Biochemist: How does a binder grip a site where arginines and acidic side chains crowd around leucines and a tryptophan? Any charge it buries needs a partner, while the nonpolar patches need a close fit.

Structural biologist: That is the problem posed by the FAD assembly factor SdhE from an unclassified Ferrovum, across its helices and an arginine-bearing loop. Every structure here, and every gain, loss or lack of change, is a computational estimate.

Biochemist: The target sequence is: MLLDKNRKERILWRSRRGLLEMDLLLERFLSKHLDTLTEEEITVYDGFLQLSDNDFLDMAMGRKDPQEILEIELMNKIRNS

Our starting binder is a nanobody, numbered sequentially: QVQLVESVGGLVQPGDSLRLSCAASGPNFRRLEFAWFRQVPGKEREFVSHIILESYTRYADSVEGRFTISRDSAKRTVYLQMNTLAPEDTAAYYCAAISGYSNPDYYNDDYASWGQGTLVTVSS

Modelled complex:
């Protein structure tokens, strides 16, 4: 399902990590995909936002993999952004 | 707690440009999201612009195309470039900040830190 505007901006606000490389990566990912993420993908993304900055960065850089199929698929979209 | 200090505003003519800056001191500049608001005396404070992450920007309809928000992390500063100013832009302008992990409603005055405000007057 597509997000309404307020929910889209709240996702953007919650995506700031304070690490420049991560913030740039997430900005690119969201600029490409935010309007087309399903509710299921948003739930997975919210789970990634709960990770520590180090764990999230390790996954985004390919040093660590998530375990679930939907997580893997969404992480691949993040990595290729 | 971050402190925000706006640059001095000014008296300008219609059609002029003015750039406001907002210097942030204190910890965690890179974790903050920034907005500009303005207030005409006797009216409610109104949203002008915000910047989220490094470059996602949104503007009030009344200023879109004329105003530009930006940030410079090396200088710990947020800017508002105001072009084609008109008398209706006369107001006190405020810089505001909140943590990026917060879930602010920008129709809501839930920003955690505010500058003291700076007056911009566009003569009629």
């Amino acid at each position: 399902m597509l997000l309404d505007k307020n929910r889209k901006e709240r996702i953007l606000w919650r995506s700031r990590r304070g690490l420049l490389e991560m913030d740039l990566l997430l900005e690119r990912f969201l600029s490409k995909h935010l309007d087309t993420l399903t509710e299921e993908e948003i739930t997975v993304y919210d789970g990634f936002l709960q990770l520590s900055d180090n764990d999230f960065l390790d996954m985004a850089m390919g040093r660590k993999d998530p375990q679930e199929i939907l997580e893997i698929e969404l992480m691949n979209k993040i990595r290729n952004s | 707690q971050v402190q925000l200090v706006e640059s001095v505003g000014g008296l300008v003519q219609p059609g002029d440009s003015l750039r406001l800056s907002c210097a942030a001191s204190g910890p965690n500049f890179r974790r903050l999201e920034f907005a500009w608001f303005r207030q005409v005396p006797g009216k409610e404070r109104e949203f002008v612009s915000h910047i989220i992450l490094e470059s996602y920007t949104r503007y009030a309809d009344s200023v879109e195309g004329r105003f530009t928000i930006s940030r410079d992390s090396a200088k710990r500063t947020v800017y508002l470039q105001m072009n084609t100013l008109a008398p209706e832009d006369t107001a006190a302008y405020y810089c505001a900040a909140i943590s990026g992990y917060s879930n602010p409603d920008y129709y809501n005055d839930d920003y955690a830190s505010w500058g003291q405000g700076t007056l911009v007057t566009v003569s009629s």

Each mutant is compared with the reference, the best design so far. What happens with binder edits Leu32 to Ile and Tyr101 to Phe?

Structural biologist: Leu32 grazes target Arg16, and Tyr101 rests against target Arg17. The predicted effect is strongly negative. No reliable pose emerges, and these modest contacts don't explain the loss.

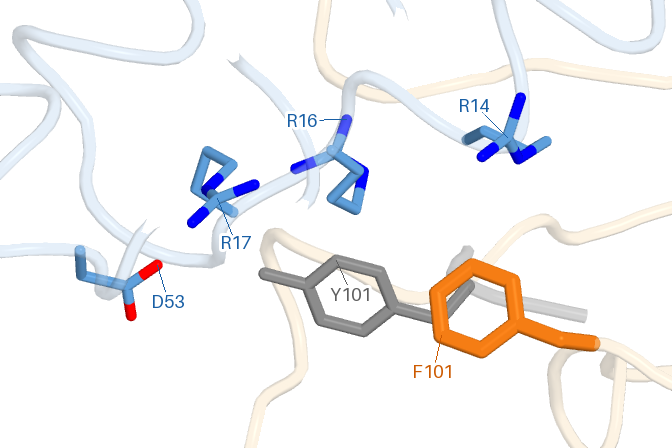
Tyr101 to Phe near target Arg14, Arg16 and Arg17, with the old side chain gray, the new one orange and target residues blue. Here and below, any dashes link polar atoms that lie close in one sampled model; the discussion ignores those that don't recur across predictions.

Biochemist: What about Leu53 to Gly with Pro104 to Tyr?

Structural biologist: Leu53, in CDR2, packs against target Ser15, Arg16 and Glu27, and its backbone hydrogen-bonds to Arg16. Pro104 just brushes target Arg10. The pair is expected to reduce affinity. The pose is uncertain, but glycine may sacrifice packing and loosen the loop.

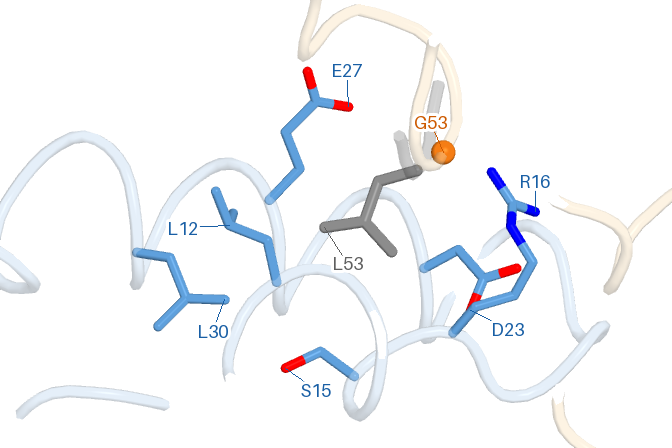
Leu53 to Gly near target Ser15, Arg16 and Glu27.

Biochemist: And Glu33 to Asn with Glu54 to Asp?

Structural biologist: Both glutamates form salt bridges with target Arg16. Glu54 also lies near the like-charged target Asp23 and makes a backbone hydrogen bond to Glu27. This mutant is predicted to be deleterious. Without a trustworthy pose, I can only infer that removing one charge and shortening the other's reach leaves Arg16 poorly paired.

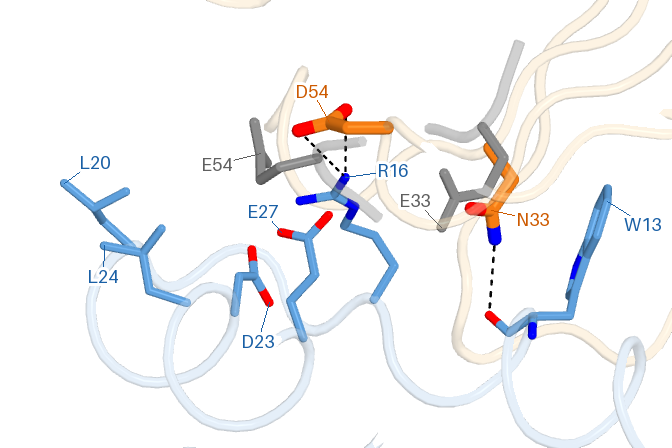
Glu33 to Asn and Glu54 to Asp near target Arg16, Asp23 and Glu27.

Biochemist: How does Ile52 to Phe fare with Tyr107 to His?

Structural biologist: Ile52 nestles against target Glu9, Leu12 and Trp13, while Tyr107 barely reaches Asn6. The predicted effect is negative. The new contacts are unresolved, though a flat ring may fit badly where the branched isoleucine sits.

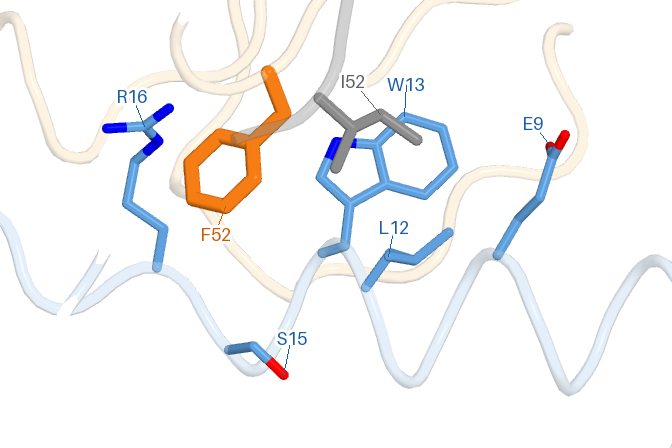
Ile52 to Phe near target Glu9, Leu12 and Trp13.

Biochemist: Suppose we take Tyr56 to Phe and Ser102 to His.

Structural biologist: Tyr56 hydrogen-bonds to target Glu9 and packs against Glu9 and Leu12. Ser102 skims target Trp13 and Arg14. The edits are expected to reduce affinity sharply, and give no convincing complex. Losing the tyrosine hydroxyl could matter, as could the added bulk at 102.

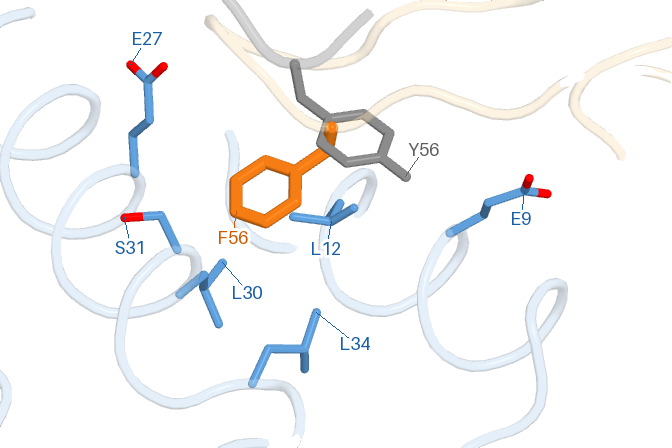
Tyr56 to Phe near target Glu9, Leu12 and Glu27.

Biochemist: What of Glu54 to Asp with Tyr107 to Trp?

Structural biologist: Glu54 pairs with target Arg16, and Tyr107 lightly touches Asn6. Here the predicted effect is strongly negative, with no dependable pose. Aspartate keeps the charge, so reach may matter at 54, but the large tryptophan could also be responsible.

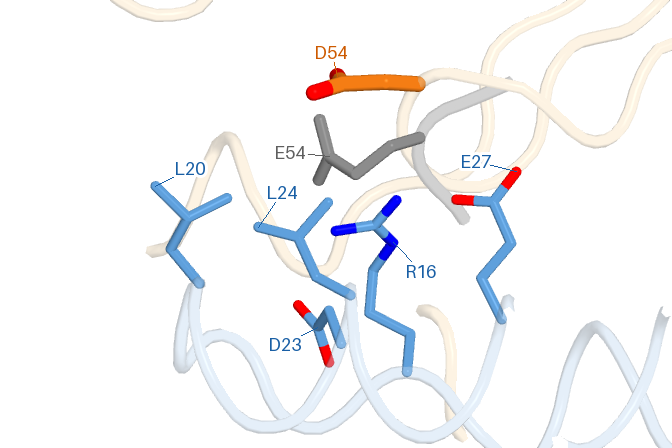
Glu54 to Asp near target Arg16, Asp23 and Glu27.

Biochemist: And Arg30 to Gln with Gly100 to Val?

Structural biologist: Arg30, in CDR1, lies against target Gly18 and makes a backbone hydrogen bond to Arg16. Gly100, in CDR3, grazes target Trp13, Arg14 and Arg16. This mutant is expected to enhance affinity greatly, and becomes the reference. Gln30 keeps the old contacts, adds packing on target Leu20 and hydrogen-bonds to Asp23. Val100 lightly touches Trp13 and Arg16. Elsewhere, binder Leu53 gains packing on Leu12, Tyr107 settles against Arg10, and Tyr56 gains a backbone hydrogen bond to Glu27. A neutral amide may suit this arginine-rich loop better than another positive charge, and valine may stiffen CDR3, but their contributions cannot be separated.

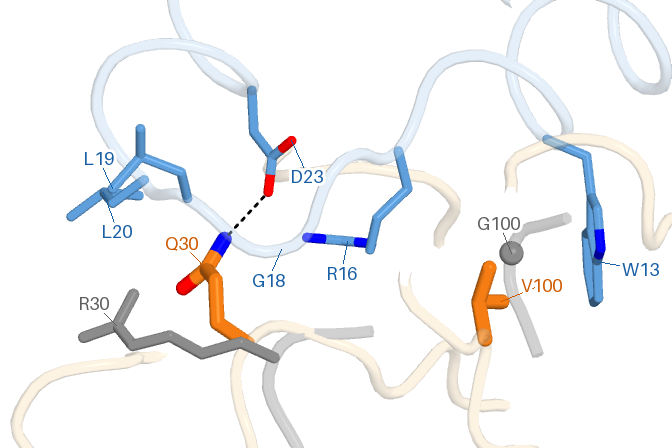
Arg30 to Gln and Gly100 to Val near target Trp13, Arg16, Gly18, Leu20 and Asp23.

Biochemist: From there, what do Ile52 to His and Ser102 to Val do?

Structural biologist: Ile52 still packs against target Glu9, Leu12 and Trp13, and Ser102 has no persistent contact. The combination is predicted to be highly deleterious. Its placement is uncertain, but a polar ring seems a poor match for that largely nonpolar niche.

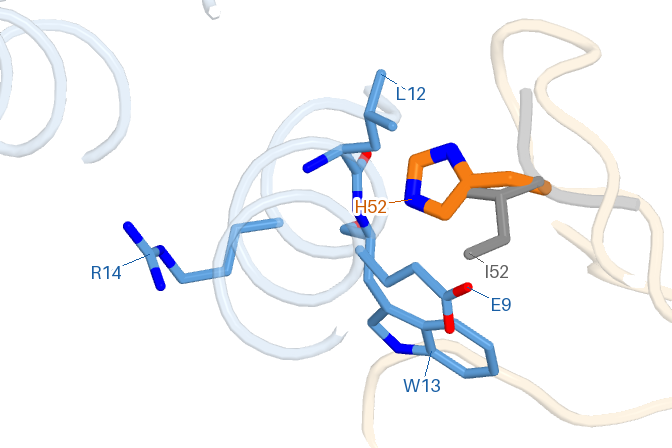
Ile52 to His near target Glu9, Leu12 and Trp13.

Biochemist: How about His50 to Phe with Pro104 to Leu?

Structural biologist: His50 hydrogen-bonds to target Glu9, while Pro104 brushes Arg14. The predicted effect is negative and large, with no reliable pose. Phenylalanine cannot make that bond, and replacing proline may relax CDR3.

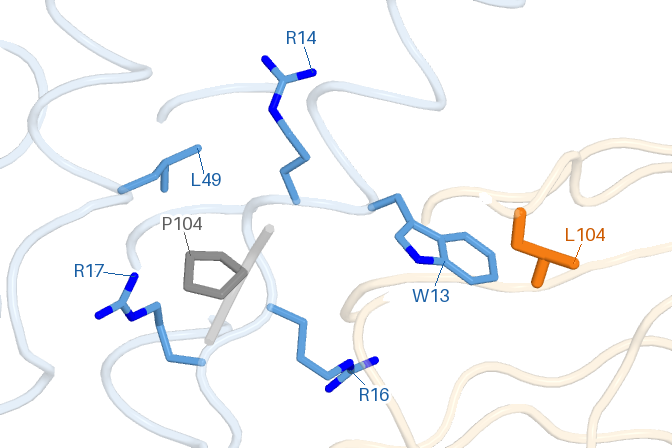
Pro104 to Leu near target Trp13, Arg14 and Arg16.

Biochemist: And Ile52 to Tyr with Tyr56 to Arg?

Structural biologist: Both residues pack against target Glu9 and Leu12. Ile52 also meets Trp13, and the Tyr56 backbone bonds to Glu27. Affinity is expected to fall steeply. No credible complex results, perhaps because reshaping both side chains disrupts their shared fit around Leu12.

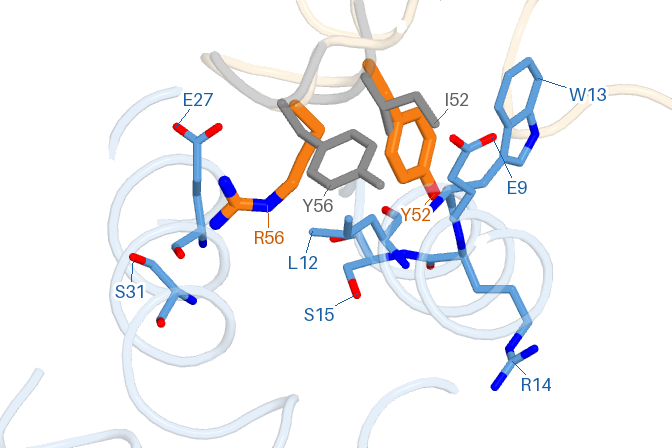
Ile52 to Tyr and Tyr56 to Arg near target Glu9, Leu12, Trp13 and Glu27.

Biochemist: What if Gln30 returns to Arg, with Glu33 to Phe?

Structural biologist: Gln30 contacts target Arg16, Gly18, Leu20 and Asp23. Glu33 leans on Trp13 and forms a salt bridge with Arg16. This is predicted to be very deleterious. The pose is unclear, but adding a positive charge while removing a negative one probably disfavors approach to Arg16.

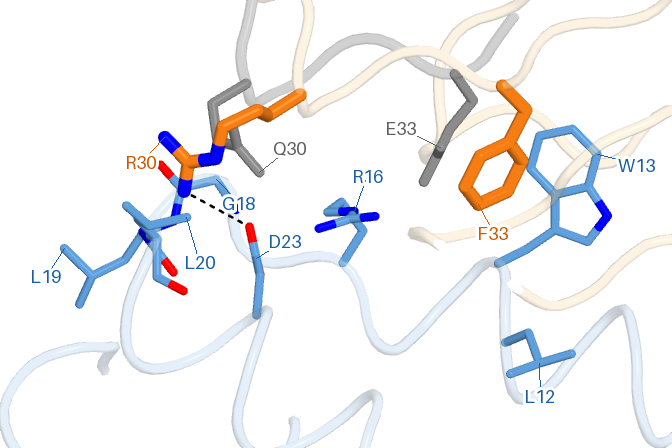
Gln30 to Arg and Glu33 to Phe near target Trp13, Arg16, Leu20 and Asp23.

Biochemist: What about His50 to Tyr and Ile52 to Leu?

Structural biologist: His50 bonds to target Glu9, and Ile52 fits against Glu9, Leu12 and Trp13. The predicted effect is strongly negative, and the complex is poorly defined. Tyrosine can still hydrogen-bond and leucine is still nonpolar, so exact shape may count at either position.

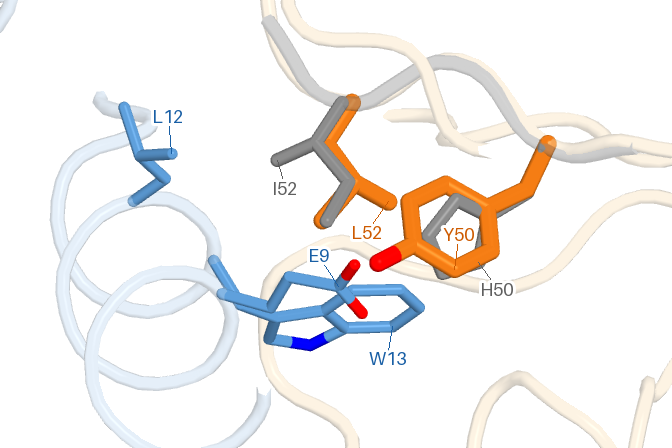
His50 to Tyr and Ile52 to Leu near target Glu9, Leu12 and Trp13.

Biochemist: And Leu32 to Gln with Glu54 to His?

Structural biologist: Leu32 grazes target Arg16. Glu54 keeps its Arg16 salt bridge and Glu27 backbone bond, and in this reference packs against Leu20 and Leu24, still near Asp23. The pair is expected to reduce affinity greatly. Although no firm pose emerges, histidine, like aspartate, may fail to put a negative charge where Arg16 needs it.

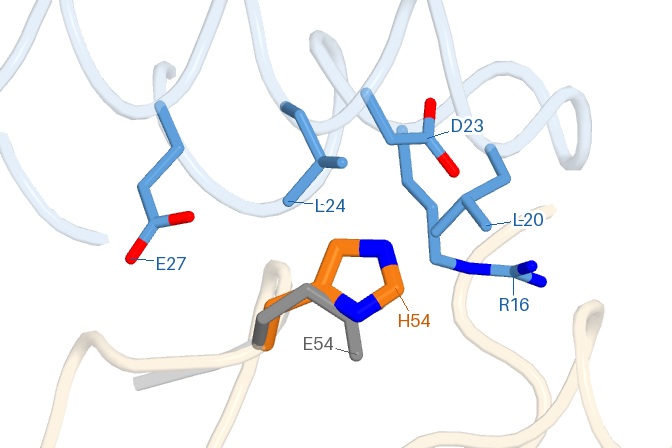
Glu54 to His near target Arg16, Leu20, Asp23 and Leu24.

Biochemist: How do Tyr107 to Ile and Asn108 to Arg fare?

Structural biologist: Tyr107 packs against target Arg10, and Asn108 makes no lasting contact. This mutant is predicted to be beneficial, and becomes the reference. Neither new side chain touches the target consistently. However, binder Tyr106 now packs on Arg10, and binder Arg58 hydrogen-bonds to Asn6. The benefit may be indirect, through a repositioned CDR3, and cannot be assigned to either edit.

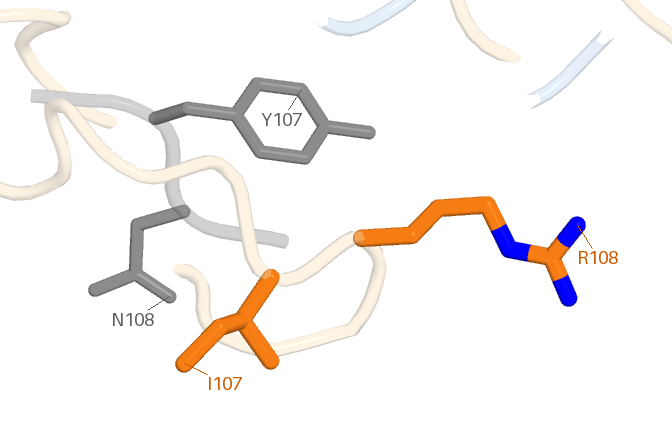
Tyr107 to Ile and Asn108 to Arg, with no target residue close enough to be drawn.

Biochemist: What happens with Val100 to Met and Asp105 to Lys?

Structural biologist: In this reference, Val100 packs against target Trp13 and Arg16, while Asp105 just reaches Arg10. The predicted effect is strongly negative, with no dependable pose. Methionine may lack the compact fit of valine, and lysine may be repelled by Arg10.

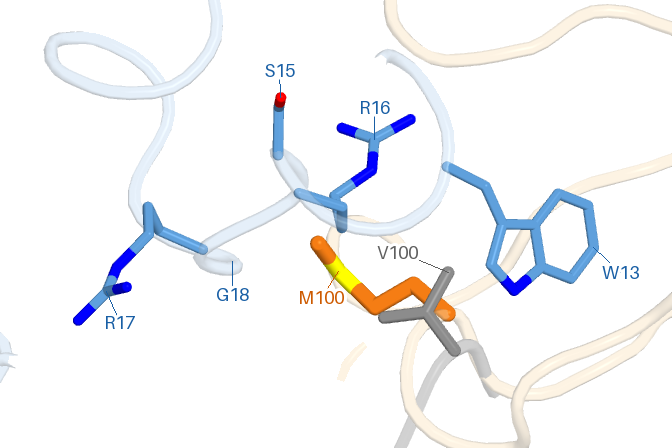
Val100 to Met near target Trp13, Arg16 and Arg17.

Biochemist: And Gln30 to Arg with Tyr101 to Phe?

Structural biologist: Gln30 hydrogen-bonds to target Asp23 and, through its backbone, Arg16, and packs against Gly18 and Leu20. Tyr101 brushes Arg17. The edits are expected to reduce affinity substantially, leaving the pose uncertain. Arginine may again be unwelcome beside the basic loop, but Phe101 also appeared in an earlier unfavorable pair.

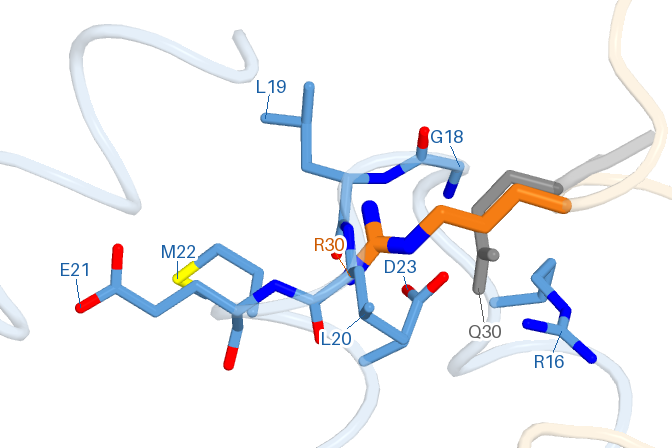
Gln30 to Arg near target Arg16, Gly18, Leu20 and Asp23.

Biochemist: What about Val100 to Asn with Asp105 to Val?

Structural biologist: Val100 sits against target Trp13 and Arg16, and Asp105 grazes Arg10. This mutant is predicted to be strongly deleterious, without a convincing pose. Asparagine may pack poorly on the tryptophan, and both replacements at 105 remove a negative charge near Arg10.

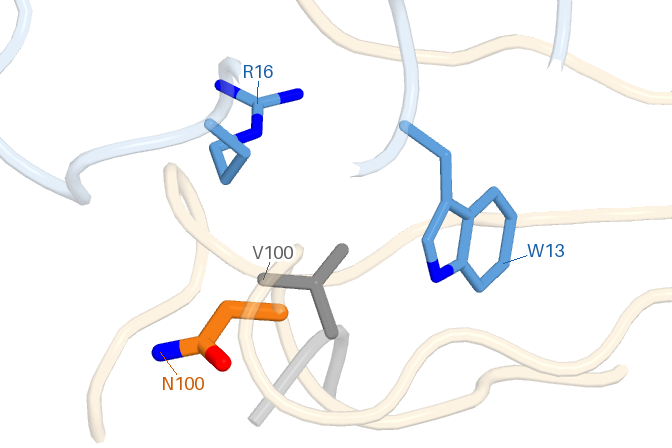
Val100 to Asn near target Trp13 and Arg16.

Biochemist: Which design is best overall?

Structural biologist: The one carrying Arg30 to Gln, Gly100 to Val, Tyr107 to Ile and Asn108 to Arg. It is expected to bind much more strongly than the start, though its modelled interface is only moderately confident.

Its sequence is: QVQLVESVGGLVQPGDSLRLSCAASGPNFQRLEFAWFRQVPGKEREFVSHIILESYTRYADSVEGRFTISRDSAKRTVYLQMNTLAPEDTAAYYCAAISVYSNPDYIRDDYASWGQGTLVTVSS

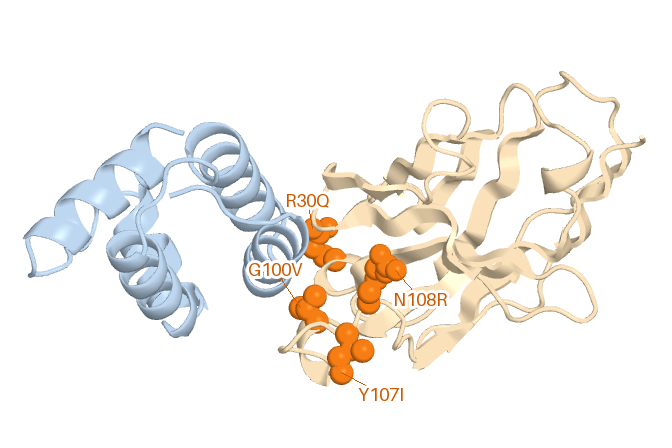
The final complex, with the target pale blue, the binder pale orange and side chains that differ from the start as orange spheres.

Biochemist: So what does this target want from a binder?

Structural biologist: The predictions favor glutamates at binder positions 33 and 54 to pair with target Arg16, and a neutral glutamine at 30 reaching Leu20 and Asp23. They favor aliphatic side chains around target Leu12 and Trp13, supplied by Ile52, Leu53, Ile98 and Val100. Target Glu9 takes hydrogen bonds from binder His50, Tyr56 and Tyr106 and a salt bridge from Arg58, while the CDR2 backbone and Ser55 hold target Glu27.

Because the edits come in pairs, the cautions are inferences. The predictions argue against rings at 52, arginine at 30, shortening or neutralizing the glutamates, and longer or polar side chains at 100. Even conservative swaps fare poorly in these pairs, so the models favor preserving CDR2's exact shapes and exploring the edges of the interface.